# Shaping a nanobody against ribosomal RNA small subunit methyltransferase E

Target sequence: MRVIRIHTEEPLEAGREVELEPGPSRHLVRVLRQKKGHQLAVFNGDGYEYFGTITATGPGDRCCVAIEQRLEVNVESPLPITLVQAVARGDRMDWCIQKACELGVTGIRPVFTERTEVRLEGKRADKRQHHWQQVAVAACEQSGRVRVPTVQPPVALTSLDWPAGRRLHLDPKADRPLSRIEAPDKDGLVLTIGPEGGLTEAEVAWLERQDSSGVALGPRVLRTETAGPAAIAALQTVFGDWQ

Starting nanobody (VHH): QVQLVETGGGLVQPGGSLRLSCTASGFTFSDSVMNWVRQAPGKGLEWLSGIEEGRGATYYADSVKGRFTISRDNAKNTLYLQMNSLQPDDTAVYFCAKSEELVPTSSLLKKGVDYWGQGTQVTVSS

Co-folded model of the target and the binder:
Amino acid sequence: MRVIRIHTEEPLEAGREVELEPGPSRHLVRVLRQKKGHQLAVFNGDGYEYFGTITATGPGDRCCVAIEQRLEVNVESPLPITLVQAVARGDRMDWCIQKACELGVTGIRPVFTERTEVRLEGKRADKRQHHWQQVAVAACEQSGRVRVPTVQPPVALTSLDWPAGRRLHLDPKADRPLSRIEAPDKDGLVLTIGPEGGLTEAEVAWLERQDSSGVALGPRVLRTETAGPAAIAALQTVFGDWQ
Amino acid sequence: QVQLVETGGGLVQPGGSLRLSCTASGFTFSDSVMNWVRQAPGKGLEWLSGIEEGRGATYYADSVKGRFTISRDNAKNTLYLQMNSLQPDDTAVYFCAKSEELVPTSSLLKKGVDYWGQGTQVTVSS
Repeated sequence: MRVIRIHTEEPLEAGREVELEPGPSRHLVRVLRQKKGHQLAVFNGDGYEYFGTITATGPGDRCCVAIEQRLEVNVESPLPITLVQAVARGDRMDWCIQKACELGVTGIRPVFTERTEVRLEGKRADKRQHHWQQVAVAACEQSGRVRVPTVQPPVALTSLDWPAGRRLHLDPKADRPLSRIEAPDKDGLVLTIGPEGGLTEAEVAWLERQDSSGVALGPRVLRTETAGPAAIAALQTVFGDWQ
Repeated sequence: QVQLVETGGGLVQPGGSLRLSCTASGFTFSDSVMNWVRQAPGKGLEWLSGIEEGRGATYYADSVKGRFTISRDNAKNTLYLQMNSLQPDDTAVYFCAKSEELVPTSSLLKKGVDYWGQGTQVTVSS
């Protein structure tokens, strides 16, 4: 019998009981049809997986879990990769986030570029960021990850607060293939992917002034939602846990 | 007929290292979850570590975190446990166990293990 994996924001500790928040509780009780006495795995992003037993499922579908064992899980890539992704249209952005998480991405920075067709402000941007974060959570539940990449609020590319790491951007015209870059240090890599219409020449020049190096990924044109995950897979092969 | 045969146990001084092996036959090894479990004198079973099928994820109990490493060689149908920084309270019989799922709790150990090995004695003493 496969043990269900569920994410929670709550602190977890072996030997203690946790009351899950309404979202995970409803999912366990209503969708997954779990009951008192059923065992499950729970994680909150601290890098551990916790096994426990459901002790209560009500009132109000609230779910309590007695945490019995904390496990160290050796599933996270040792290579930090931040994906700076131009916001893609509709379900393409979700797909990109989902696959980046499966491939071991460390964090995701959505950006607006000149040719980005999607425009979001205020509460609409907050709602989309929350949705994208939930896509990442679900991807971690399915892939077995115990650390959840943060999906940052979307910002203009030129307003990006750069995370640590060696800066790269995908450029079909670049001379250097991704496979030939120098090995990164402990801070890993920051990879920028443009929108469907590509980065403008001014944006590429700006990235170069930000100490970002252009790299190529094969001779075929990749869709924006494909390019990020493909580059992450290549990086895991050359420097990460796919070696 | 399914067989799991553990080797590599023995006497070691505190701080020492041992590598246990478990050779499997009679089933498709690469499709199975494999576990290491120990039983110290006068104590119950303690799950130590598990590895999912294929090249799958590895899991460790807190008691062995950072000291023990589980691995598998699917071409040789062999499960390994590298044990470093051994201390007297690591003294136990160590068992290889085949299961469909990880069995890190006492209730899962009771009902979730398909086959057990015979066990190999590890003694840590000065």

The site on the methyltransferase was formed mostly by strands, where hydrophobic Phe51, Leu71 and Val73 lay among polar residues, together with loops that included the N-terminal Met1 and Arg2. The nanobody's Thr58 and Tyr60 formed backbone hydrogen bonds with target Asn74 and Glu72, while its CDR3 covered Phe51. Residues are numbered sequentially along each chain, not by an antibody scheme.

All structures and outcomes described here were predicted by computer, and none has been tested in the laboratory.

## CDR2 along the target strand

The CDR2 change Y59F scored above the starting design. Both rings rested against target Leu71 and Val73, so the contacts did not explain why removing the hydroxyl helped. This mutant became the current lead.

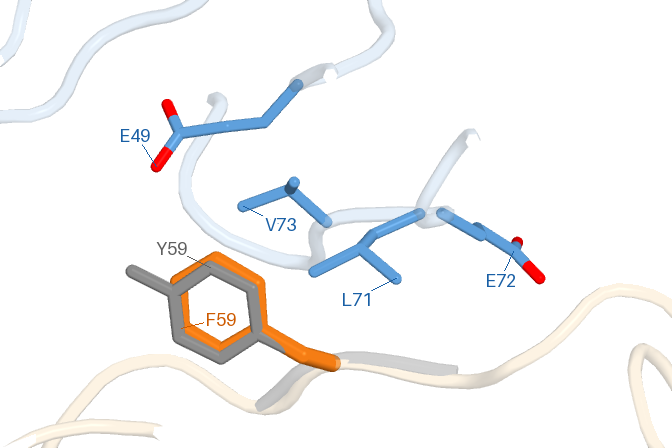
Y59F beside target Glu49, Leu71, Glu72 and Val73, with the old side chain in gray, the new one in orange and target residues in blue. Throughout, dashed lines are the polar contacts of just the one model drawn; a bond that most other predictions lack is treated as absent in the text.

With A57G, predicted affinity fell. Ala57 had grazed target Asn74 and Val75, whereas glycine only brushed Val75, although the binder's Thr58 gained a hydrogen bond to Asn74. Losing the methyl group may have made the loop too flexible, and alanine stayed.

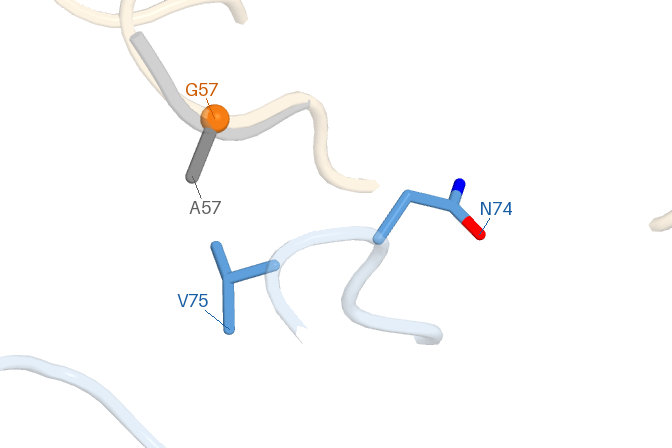
A57G near target Asn74 and Val75.

## Around target Leu71 and Val75

P104W, in CDR3, scored far below the current lead. Proline had nestled against target Phe51 and Leu71, but the mutant could not be placed reliably, leaving its contacts unknown. The loop probably depended on proline's compact shape or rigidity.

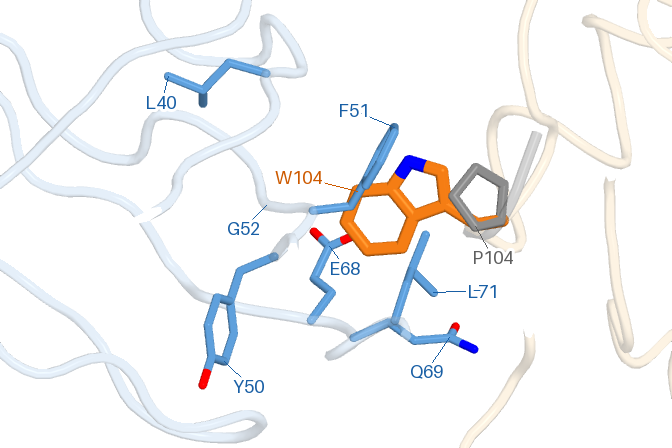
P104W laid onto the earlier design's pose, among target residues including Phe51, Glu68 and Leu71.

Back in CDR2, A57M was predicted to weaken binding sharply. Methionine pressed against target Val75 and Gly144, where alanine had made only glancing contact with Asn74 and Val75. Taken with the glycine result, this suggested that the position suited a small side chain, and that extra contact need not mean a better fit.

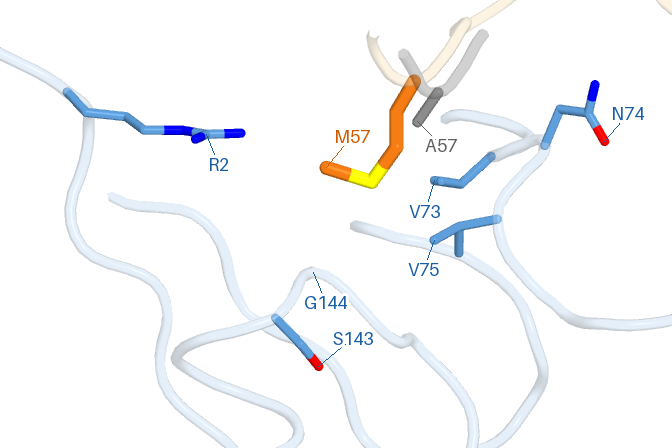
A57M with nearby target residues, including Asn74, Val75 and Gly144.

T58Y left predicted affinity essentially unchanged. Tyrosine preserved the backbone pairing with target Asn74 and added hydrogen bonding and packing to that residue. The pairing, available with either side chain, may have been what mattered, and the current lead kept Thr58.

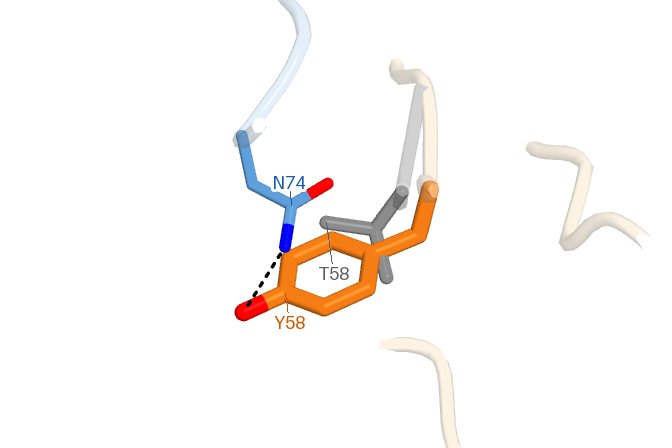
T58Y next to target Asn74.

## CDR3 over target Phe51 and the N-terminus

Predicted affinity fell steeply with L108T. Leucine had lain against target Gln39 and Phe51, while the shorter, polar threonine reached only Phe51. The binder also lost Leu102's contact with Phe51 and Thr105's hydrogen bond to Gln39, suggesting that Leu108 supported its neighbors in the loop.

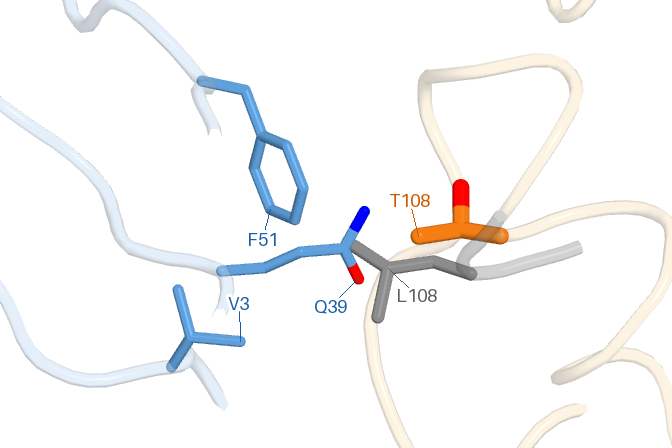
L108T with target Val3, Gln39 and Phe51.

E101Q was predicted to strengthen binding and joined Phe59 in the current lead. Glutamate had leaned on target Met1, whereas glutamine lightly touched Met1, Arg2 and Val3. A neutral amide may have suited this already acidic part of the binder, though such faint contacts offered no firm explanation.

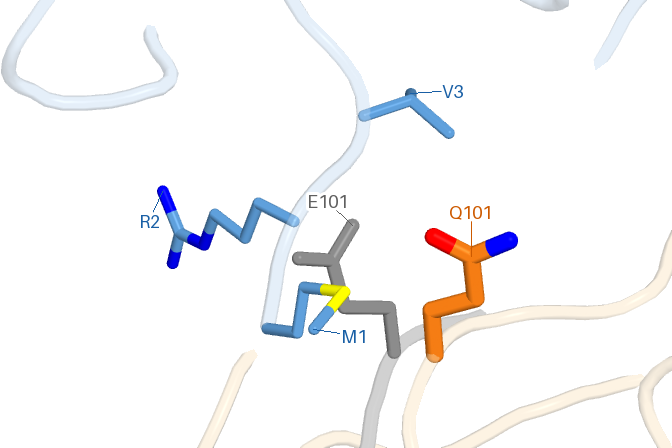
E101Q beside target Met1, Arg2 and Val3.

The T105S mutant scored far below the current lead. Threonine had hydrogen-bonded to target Gln39 and rested on Glu68. Serine merely skimmed target Phe51 and Glu68, and the binder's Leu102 lost its hold on Phe51. Since serine also has a hydroxyl, threonine's methyl group probably helped to orient the hydrogen bond and seat the loop.

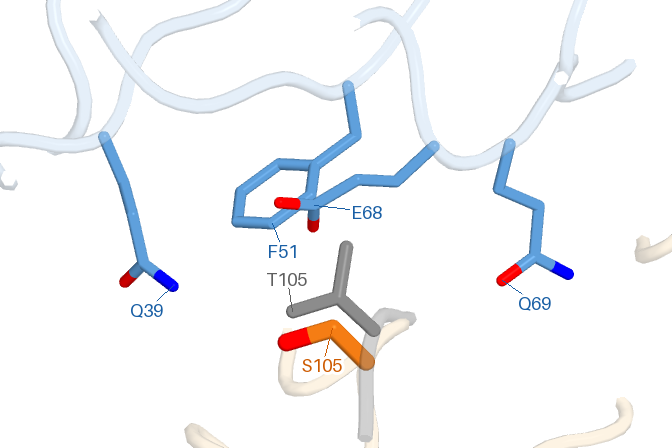
T105S among target Gln39, Phe51, Glu68 and Gln69.

## CDR2 at target Val73 and Arg2

F59L brought a large fall in predicted affinity. Phenylalanine had covered target Leu71 and Val73, but with leucine no dependable binding pose emerged. Hydrophobicity alone was apparently insufficient here, and a broad, flat ring seemed to matter.

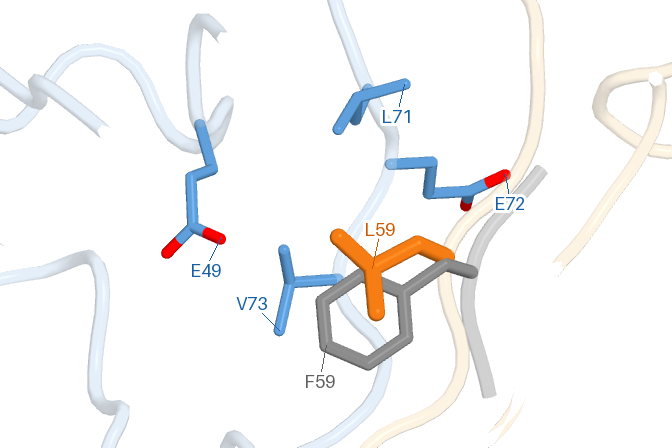
F59L with target Glu49, Leu71, Glu72 and Val73.

Predicted affinity rose with E52M, which was carried forward alongside Phe59 and Gln101. Glu52 had lain against target Arg2 in a salt bridge, while methionine hardly reached that residue. Elsewhere in the binder, the Glu100 backbone gained a hydrogen bond to Arg2, and Gln101 gained one to the backbone of target Met1. Giving up the salt bridge may have let the target's N-terminus settle against CDR3.

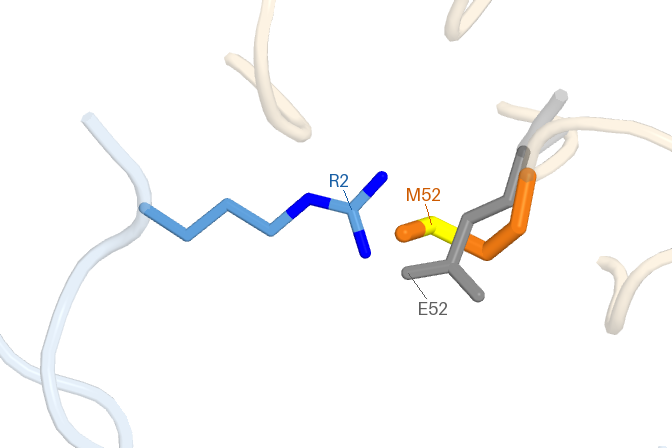
E52M next to target Arg2.

## The CDR3 leucines

L108F was predicted to weaken binding greatly. Like leucine, phenylalanine contacted target Gln39 and Phe51, but the binder's Glu100 and Gln101 lost their hydrogen bonds to the target's N-terminus, and Gln101 no longer rested on Arg2. The larger ring may have displaced the loop. Together with L108T, this pointed to a close fit for leucine.

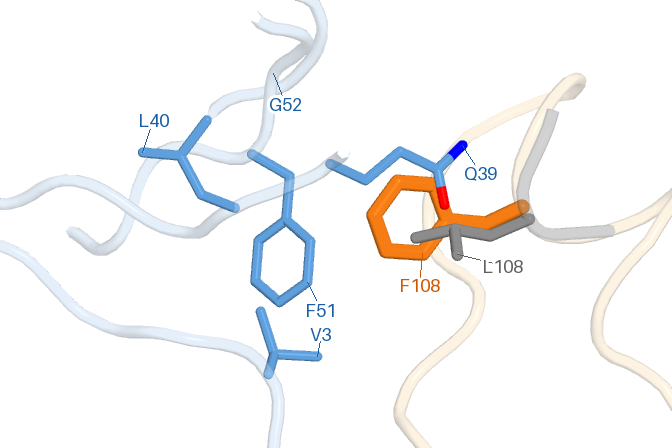
L108F among target residues including Val3, Gln39 and Phe51.

L102F also scored far below the current lead. The side chain traded target Phe51 for Leu71. Although the binder's Met52 gained contact with target Met1, its Glu53 and Glu100 lost their bonds to Arg2, and its Ala57 came away from Val75. The added bulk seemed to disturb CDR2 as well as CDR3.

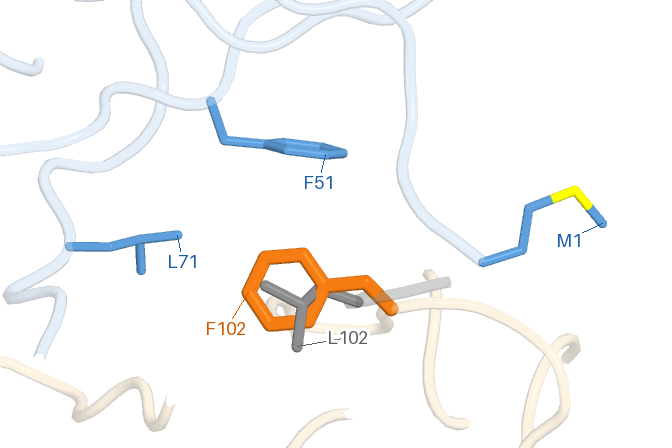
L102F with target Met1, Phe51 and Leu71.

## CDR2 and the target's charged residues

E53N lowered predicted affinity. Glutamate had formed a salt bridge with target Arg2, whereas asparagine found no lasting partner on the target. The binder's Glu100 also lost its backbone hydrogen bond to Arg2, though Gln101 picked up contact with target Val3. Unlike the charge at position 52, this one appeared worth keeping.

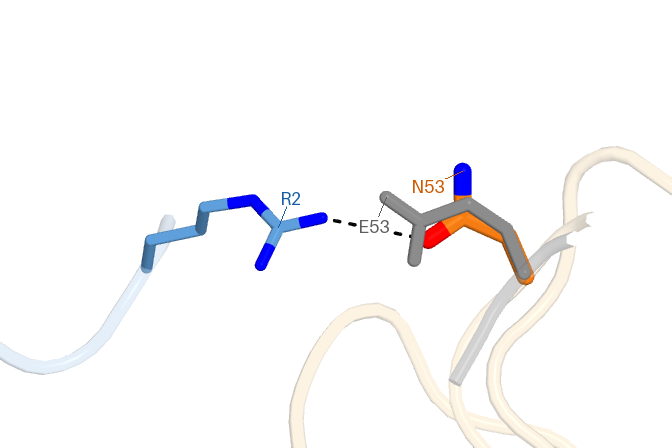
E53N near target Arg2.

F59Y, which restored the original tyrosine, scored above the current lead and was kept. The ring still covered target Leu71 and Val73 and now also reached Glu49. Because the opposite change had helped earlier, the hydroxyl's value may have depended on the arrival of Met52 and Gln101, although variation between predictions could not be excluded.

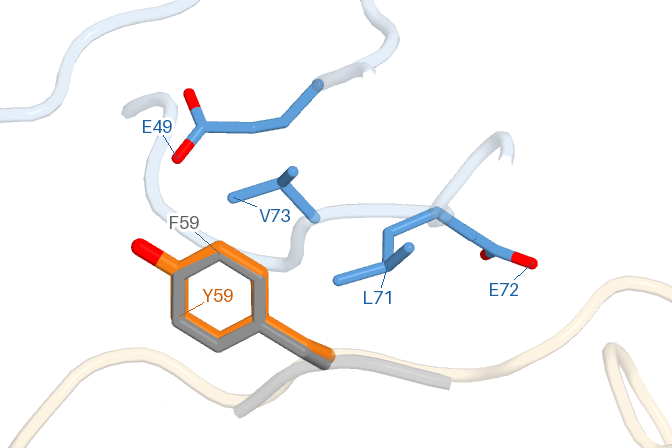
F59Y beside target Glu49, Leu71, Glu72 and Val73.

## The whole interface

The best design differed from the starting nanobody only by E52M and E101Q. It scored far above the start, and its interface was predicted with confidence.

Final sequence: QVQLVETGGGLVQPGGSLRLSCTASGFTFSDSVMNWVRQAPGKGLEWLSGIMEGRGATYYADSVKGRFTISRDNAKNTLYLQMNSLQPDDTAVYFCAKSEQLVPTSSLLKKGVDYWGQGTQVTVSS

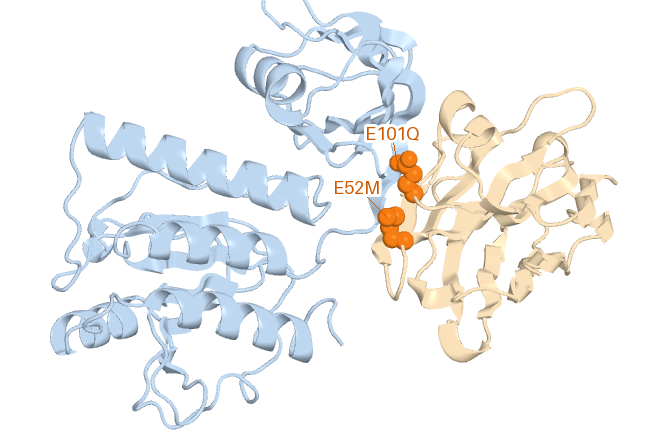
The final complex, with the target in pale blue, the binder in pale orange and the side chains changed by E52M and E101Q as orange spheres.

The predictions favored a binder that covered target Phe51, Leu71 and Val73 with closely fitted side chains: an aromatic ring at 59, proline at 104 and leucines at 102 and 108. Around these, they favored a small alanine at 57 and a threonine at 105 bonded to target Gln39. The backbone pairing through binder residues 58 and 60 remained, as did the untested framework contacts of Trp47, Asp62 and Lys65 with target Leu71, Arg70 and Tyr48, respectively.

At the target's N-terminus, the preferred binder had neutral Met52 and Gln101, with acidic Glu53 left to pair with target Arg2. The predictions argued against adding bulk at 57, 102, 104 or 108, trimming 57, 105 or 108, and removing either the ring at 59 or the charge at 53.